The target is the PucR C-terminal helix-turn-helix domain-containing protein from Paenibacillus, or possibly one domain of it: MKQTGSLESFFDENIGSLLSYDREKSGQLLKTLKIYLAQSGSKQETAKELFIVRQTLYHRLDKISVLLGDDYMHPHKRIAIELALHGYEYMHGVIS

The starting design is an 87-residue minibinder: GPKKKKRSADDDELDNALYPPDDDDAAAAAIAALPPPVQIARLRRQYRAQGRFLREKYGGDDNPEVRFLLILNRLLYLRDVARVLAA

This is the structural model for those sequences.
């Protein structure tokens, strides 16, 4: 195992594929996932907070499921991803 | 826009017809229906298990990066508890 930094390893393991997608496609998947997790998986509240229609939200959540696996909302995976999202923001700037 | 306020229930009905609630929506509703102490106990167990995993994988509290993650882990737990209590 390469220990170049525990934080960056943790971020990469949990959100690396979303980081790559958002950079390559100018996407909003990280912000969408951050809000979706904060709303406990409520699609209605997530779309409301992001000021997007549900169609846009469903397309983004489908892509997130492809990139992270369809179990990303299961409890221990979910809270690791959320920790990585917030930790990444503190170290690298707010995801907007 | 401002027009959606009185149309929200009708807009929600159209959205549900095009994009019906799925298992994630039902799971979120089921958890929110639990008594607050049960919800908080579940959150506490989940975040404690994550703290143990972080210490085991990355070498405990002496690692400043682990300590940062553990502090943030606690803040997210408290945020989730606050949301349960405000509901």
């Amino acid at each position: 195992m390469k220990q170049t930094g525990s934080l960056e390893s943790f971020f990469d393991e949990n959100i690396g594929s979303l980081l790559s997608y958002d950079r390559e496609k100018s996407g909003q998947l990280l912000k969408t996932l951050k809000i979706y997790l904060a709303q406990s998986g409520s699609k209605q509240e997530t779309a409301k907070e992001l000021f997007i229609v549900r169609q846009t939200l469903y397309h983004r959540l489908d892509k997130i499921s492809v990139l992270l696996g369809d179990d990303y909302m299961h409890p221990h995976k979910r809270i690791a991803i959320e920790l990585a999202l917030h930790g990444y923001e503190y170290m690298h700037g707010v995801i907007s | 826009g401002p027009k959606k306020k009185k149309r929200s229930a009708d807009d929600d009905e159209l959205d549900n017809a095009l994009y019906p609630p799925d298992d994630d929506d039902a799971a979120a509703a089921a958890i929110a229906a639990l008594p607050p102490p049960v919800q908080i106990a579940r959150l506490r167990r989940q975040y404690r298990a994550q703290g143990r995993f972080l210490r085991e994988k990355y070498g405990g509290d002496d690692n400043p990066e682990v300590r940062f993650l553990l502090i943030l882990n606690r803040l997210l737990y408290l945020r989730d508890v606050a949301r349960v209590l405000a509901a």

The site has a largely nonpolar core, formed by the target's Leu7, Phe10, Ile79, Ala80 and Leu83 and bordered by its Ser6, Glu13, Glu82 and His86. The binder lays its third and fourth helices across this surface, while its first two helices and the loop between them reach a more polar patch around the target's Lys43, Arg54 and Tyr58. All structures and binding effects here come from computation, not from laboratory measurement. Each variant is built on, and compared with, the baseline, meaning the best design so far.

Assuming the binder acquires glycine in place of Leu69, the complex is predicted to be far less stable. From the fourth helix, this leucine rests against the target's Leu7, Phe10 and Leu83. Glycine has no side chain to fill that space and tends to loosen helices, which may be why no reliable binding arrangement emerges.

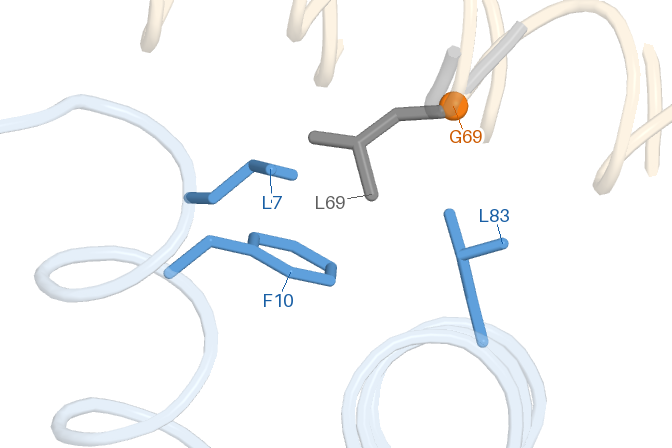
Glycine in place of Leu69 is overlaid on the earlier pose near the target's Leu7, Phe10 and Leu83, with the old side chain gray, the new residue orange and the target's residues blue. Each close-up shows one of several predicted models, with close polar atoms joined by dashes; only those that persist from model to model count as bonds in the text.

If valine is put in place of Gln46, proline in place of Leu72 and tyrosine in place of Arg79, predicted binding is much poorer. In the baseline, Gln46 lies against the target's Pro75, Leu72 against its Leu83 and His86, and Arg79 pairs with its Glu82. The variant cannot be placed on the target with confidence. Proline within a helix is a natural suspect, but the three effects cannot be separated.

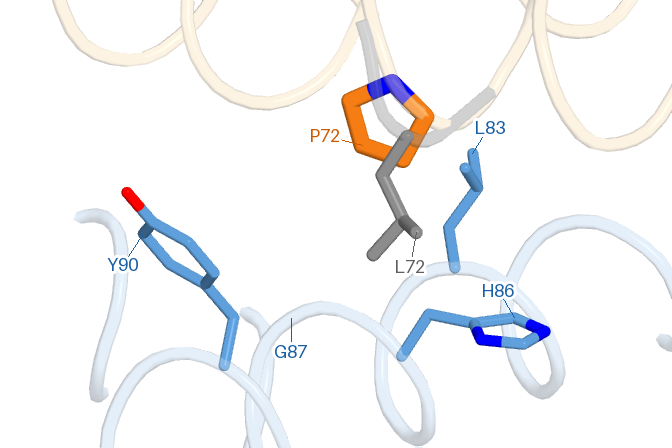
Proline in place of Leu72 is shown with the target's Leu83, His86, Gly87 and Tyr90.

With aspartate in place of Asn63, predicted affinity goes up. Both residues hydrogen-bond to the target's Ser6 from the loop before the fourth helix, and the binder's Glu65 now packs less against that serine. A charged carboxylate may accept the hydrogen bond more strongly than an amide of the same size. This variant becomes the baseline.

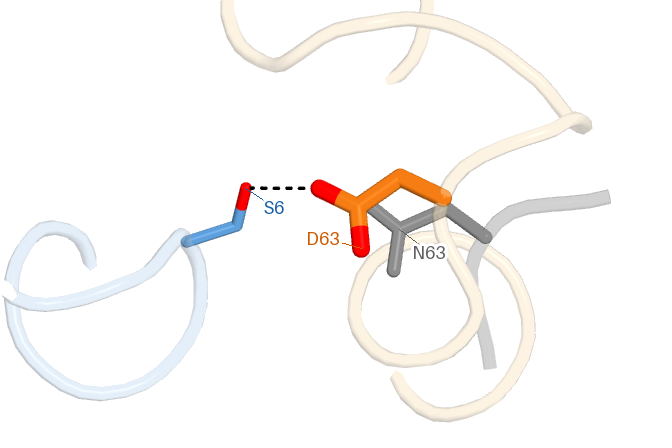
Aspartate in place of Asn63 is shown with the target's Ser6.

The variant with phenylalanine in place of Leu69 is expected to bind far less tightly than the baseline. The ring still meets the target's Leu7 and Phe10, but not Leu83. On the binder's third helix, Tyr47 leaves the target's Ile79, and Gln50 loses the hydrogen bonds it makes in the baseline to the backbone of Ile79 and Ala80. A rigid ring apparently fits poorly enough to disturb the neighboring helix.

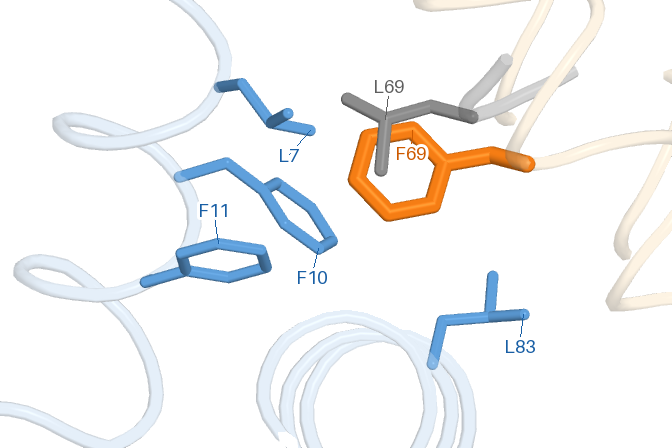
Phenylalanine in place of Leu69 is shown with the target's Leu7, Phe10, Phe11 and Leu83.

Glycine in place of Gln46 appears to have little effect on predicted binding. The third helix gives up its contact with the target's Pro75, and the glycine only grazes Ile79. That contact seems dispensable in this setting, but nothing is gained, so the baseline keeps glutamine.

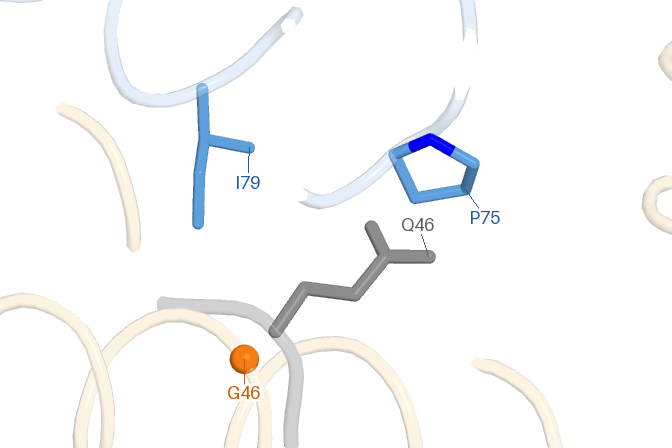
Glycine in place of Gln46 is shown with the target's Pro75 and Ile79.

Tyrosine in place of Leu69 renders the binder much less sticky toward the target in the model. The side chain leaves the target's Leu7 and Phe10 for Leu83 and Gly87, and the binder shifts position. As with phenylalanine, its Tyr47 and Gln50 lose their hold around the target's Ile79, suggesting again that an aromatic ring is too bulky here.

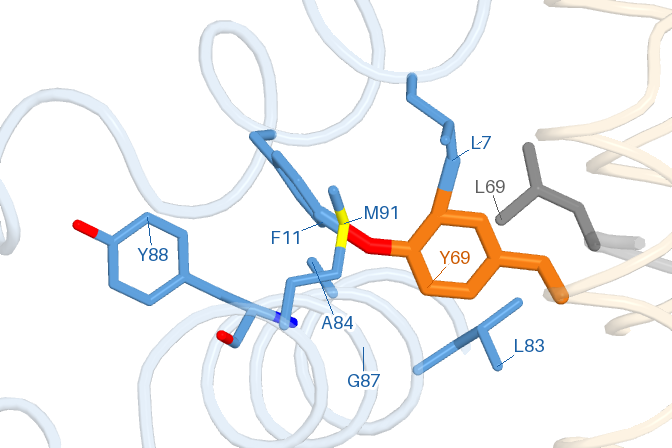
Tyrosine in place of Leu69 is shown among target residues including Leu7, Leu83, Gly87 and Met91.

Assuming the binder acquires arginine in place of Lys3, the complex is predicted to be about as stable as before. Neither residue makes a lasting contact with the target from this position near the binder's amino terminus, and the positive charge is conserved. The baseline is unchanged.

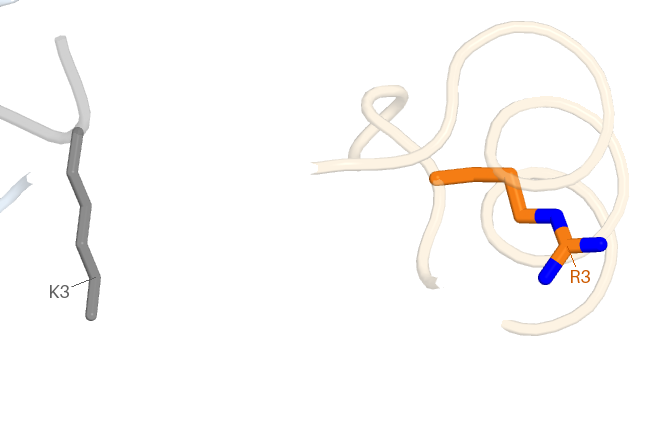
Arginine in place of Lys3 is shown with the old binder overlaid on the new pose and no target residue close enough to draw.

If asparagine is put in place of Gln46, binding is predicted to be poorer. The shorter amide only brushes the target's Pro75, His76 and Ile79, where glutamine sits against Pro75. Since glycine gives up the same packing at no evident cost, the contacts do not explain this result.

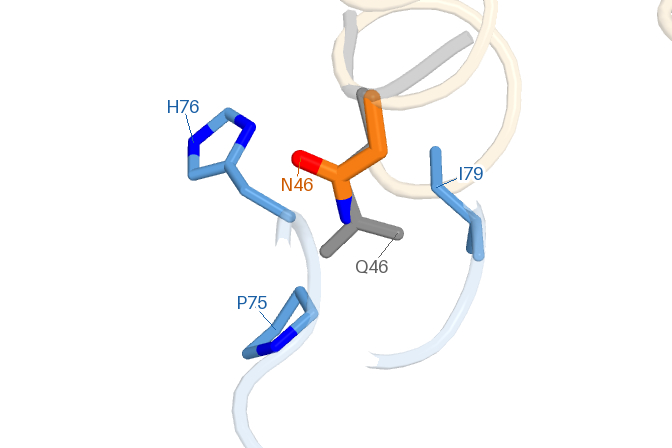
Asparagine in place of Gln46 is shown with the target's Pro75, His76 and Ile79.

With histidine in place of Leu76, predicted affinity drops sharply. This fourth-helix leucine lies against the target's Leu83 and His86. Histidine hydrogen-bonds to His86 but abandons Leu83; the binder moves, and its Tyr47 and Gln50 lose contacts around the target's Ile79. The new hydrogen bond seems a poor exchange for nonpolar packing.

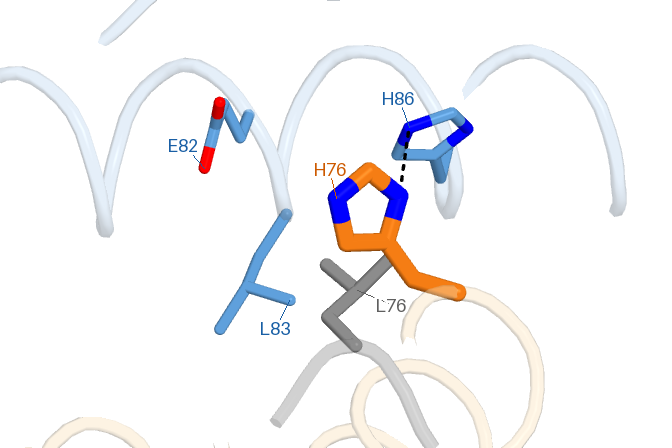
Histidine in place of Leu76 is shown with the target's Glu82, Leu83 and His86.

The variant with lysine in place of Glu65, valine in place of Leu69 and phenylalanine in place of Arg79 is expected to bind far less tightly than the baseline. No dependable pose is found. Lysine cannot accept hydrogen bonds as Glu65 does from the backbone of the target's Ser6 and Leu7, valine has less reach into the core, and phenylalanine cannot form a salt bridge with the target's Glu82. Any or all of these may contribute.

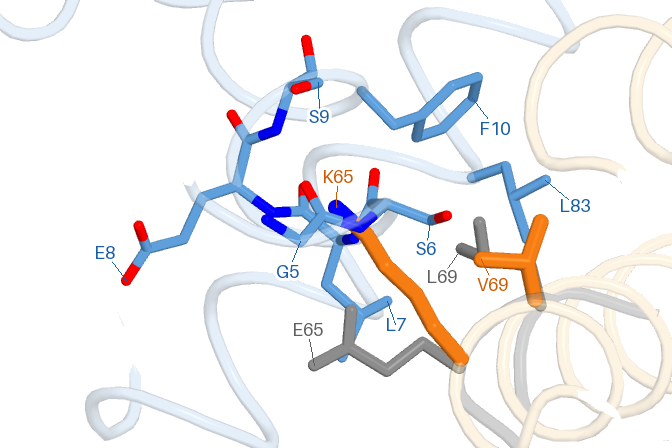
Lysine in place of Glu65 and valine in place of Leu69 are overlaid on the earlier pose near target residues including Ser6, Leu7, Phe10 and Leu83.

Together, lysine in place of Ala28, glycine in place of Asp63 and tryptophan in place of Phe68 appear to impair predicted binding severely. The lysine gains a hydrogen bond to the backbone of the target's Ser40, and the tryptophan adds Gly87 and Met91 to phenylalanine's partners, Leu7 and Tyr90. Glycine, however, drops the bond to the target's Ser6, and the binder's Asp22 loses its salt bridge to the target's Lys43. The losses may outweigh the gains, though no single substitution can be blamed.

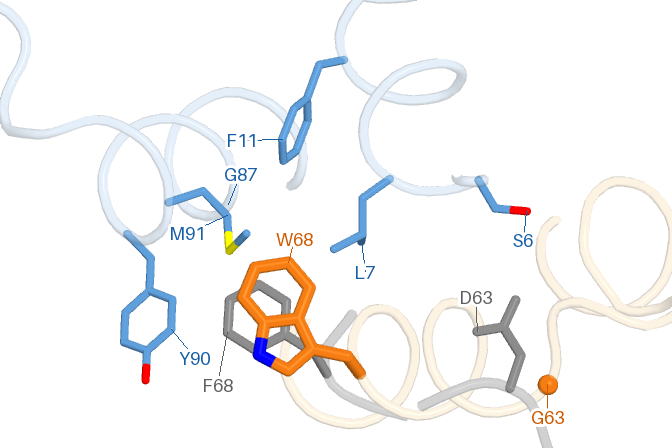
Tryptophan in place of Phe68 and glycine in place of Asp63 are shown with target residues including Ser6, Leu7, Tyr90 and Met91.

Histidine in place of Asp63 renders the binder much less sticky in the model. The hydrogen bond to the target's Ser6 gives way to a glancing contact with its Lys2. The pose changes, and the binder's Gln50 and Leu76 lose contacts in the core. A compact hydrogen-bond acceptor at position 63 may therefore help to position the whole binder.

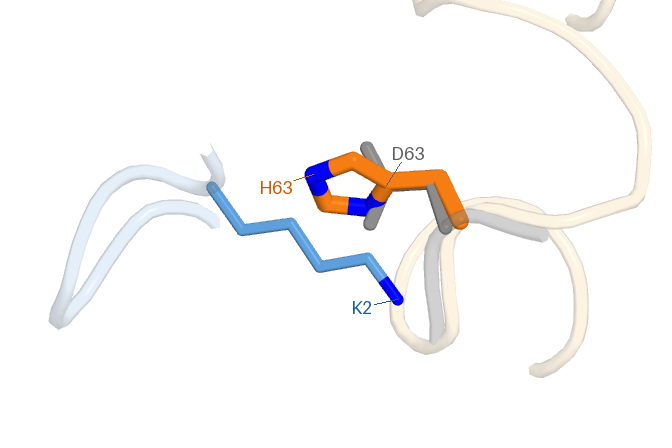
Histidine in place of Asp63 is shown near the target's Lys2, with the old binder overlaid on the new pose.

Assuming the binder acquires methionine in place of Gln50, the complex is predicted to be more stable. Methionine gives up the hydrogen bonds to the backbone of the target's Ile79 and Ala80, but it still packs against both and extends to His76 and Leu83. The binder's Phe53 also meets His76, while its Leu69 loses touch with Leu83. A flexible nonpolar chain probably suits this greasy patch better than an amide. Met50 joins Asp63 in the baseline.

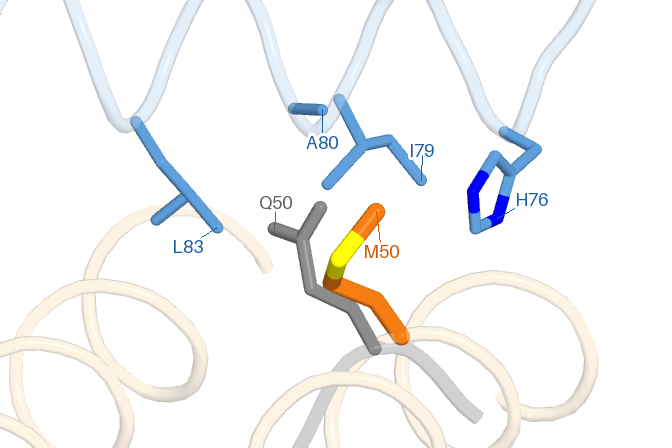
Methionine in place of Gln50 is shown with the target's His76, Ile79, Ala80 and Leu83.

If methionine is put in place of Leu69, predicted binding is poorer. The longer chain keeps the target's Leu7 and Phe10 and also reaches Phe11, Leu83, Gly87 and Met91. Meanwhile the binder's Met50 and Phe53 leave the target's His76, and its Tyr58 loses a hydrogen bond to the target's Glu13. As with the aromatic rings, a larger residue here seems to unsettle the third helix.

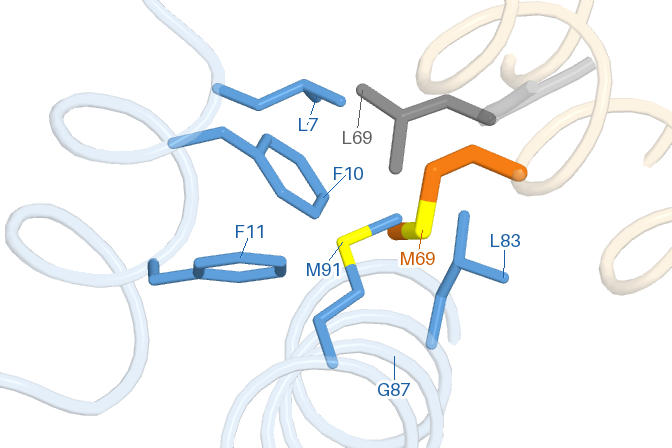
Methionine in place of Leu69 is shown among target residues including Leu7, Phe10, Leu83 and Met91.

With glycine in place of Gln46, now alongside Met50, predicted affinity goes down. Packing against the target's Pro75 is again traded for a faint touch on Ile79, and this time the binder's Phe68 and Leu76 also lose contact with the target's Gly87 and Glu82, respectively. The cause is uncertain, but a substitution that is neutral in one baseline need not be neutral in another.

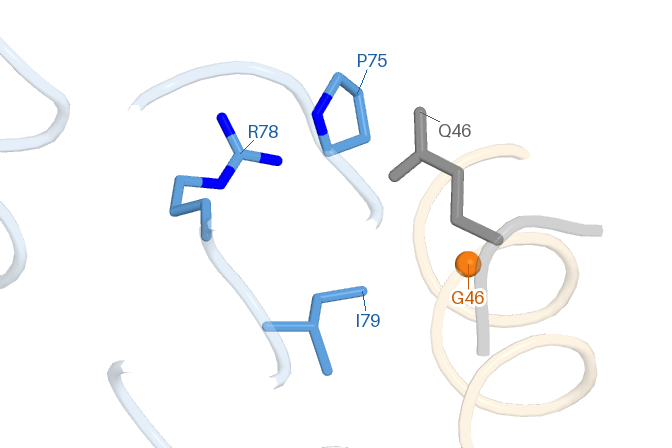
Glycine in place of Gln46 is shown with the target's Pro75, Arg78 and Ile79.

The variant with serine in place of Asn16, phenylalanine in place of Ile31 and phenylalanine in place of Tyr77 is expected to bind more tightly than the baseline. On the first helix, serine hydrogen-bonds to the target's Arg54, which the baseline's asparagine only skims. Positions 31 and 77 make no steady target contact before or after. Salt bridges also form from the binder's Asp25 and Asp80 to the target's Lys43 and Arg78, respectively. The credit cannot be divided, and all three substitutions enter the baseline.

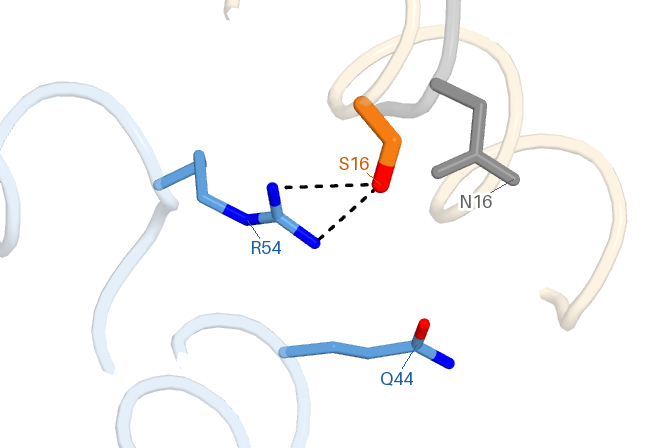
Serine in place of Asn16 is shown with the target's Gln44 and Arg54.

Together, glutamate in place of Asp12, valine in place of Tyr19 and tryptophan in place of Arg79 appear to impair predicted binding. None of the new residues engages the target steadily. Asp12 has only a marginal contact to lose, but Tyr19 lies against the target's Arg54, Gln55 and Tyr58, and Arg79 pairs with its Glu82. These latter losses are the likelier causes, although neither is tested alone.

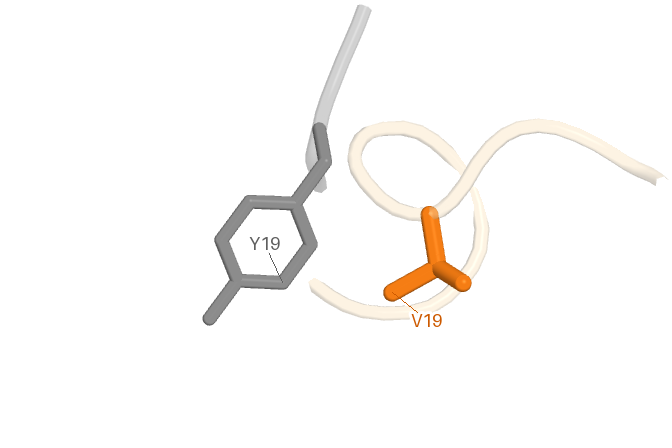
Valine in place of Tyr19 is shown with the old binder overlaid on the new pose and no target residue close enough to draw.

Phenylalanine in place of Leu76 renders the binder no more or less sticky in the model. The ring keeps leucine's contacts with the target's Glu82, Leu83 and His86. Set beside the histidine variant, this suggests that position 76 has room for a ring provided it is nonpolar. The baseline retains leucine.

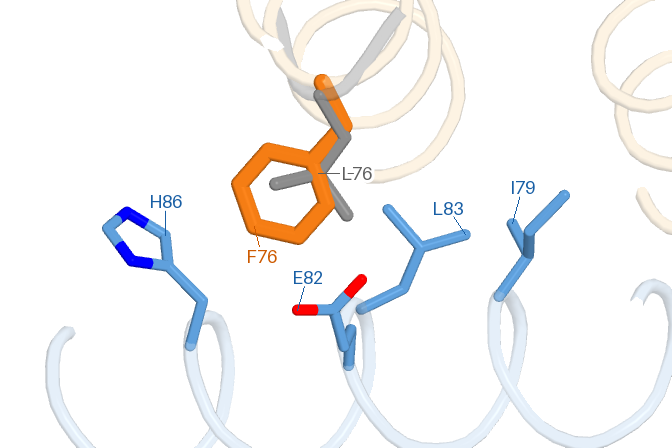
Phenylalanine in place of Leu76 is shown with the target's Ile79, Glu82, Leu83 and His86.

Assuming the binder acquires glutamate in place of Tyr47, the complex is predicted to be less stable. Tyrosine covers the target's Ile79, whereas glutamate finds no steady partner, and the binder's nearby Gln46 and Met50 slip from the target's Pro75 and His76. A charged side chain is presumably a poor cover for this nonpolar surface.

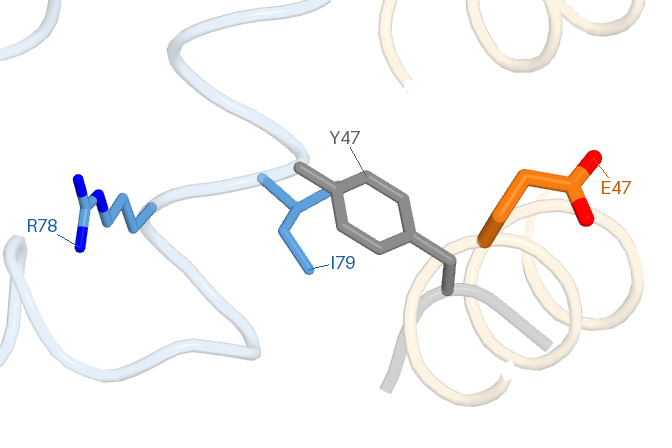
Glutamate in place of Tyr47 is shown with the target's Arg78 and Ile79.

The best design overall carries Ser16, Phe31, Met50, Asp63 and Phe77. It is predicted to bind far better than the starting design, and its interface is modelled with confidence.

Its sequence is: GPKKKKRSADDDELDSALYPPDDDDAAAAAFAALPPPVQIARLRRQYRAMGRFLREKYGGDDDPEVRFLLILNRLLFLRDVARVLAA

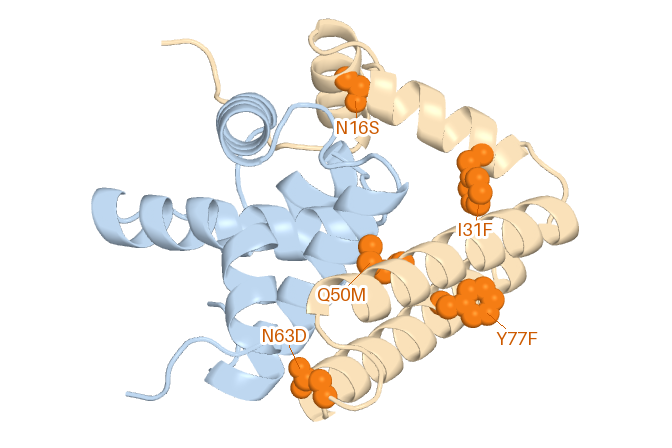
The whole final complex is shown with the target pale blue, the binder pale orange and the side chains that differ from the start as orange spheres.

Against this target, the predictions favor a well-fitted nonpolar core. On the binder, that means leucine at 69 against the target's Leu7 and Phe10, methionine at 50 and tyrosine at 47 over its Ile79, and leucine or phenylalanine at 76 against its Leu83 and His86. At the rim they favor aspartate at 63 for the target's Ser6 and glutamine at 46 beside its Pro75. The binder's Ser16, Tyr19, Glu65, Phe68, Leu72 and Arg79 also belong to the favored interface, though they are judged only in combination, as do acidic residues facing the target's Lys43 and Arg78. The predictions disfavor glycine or larger side chains at 69, histidine at 63 or 76, glutamate at 47 and shorter residues at 46, and they give no reason to accept a new local contact that unseats the rest of the binder.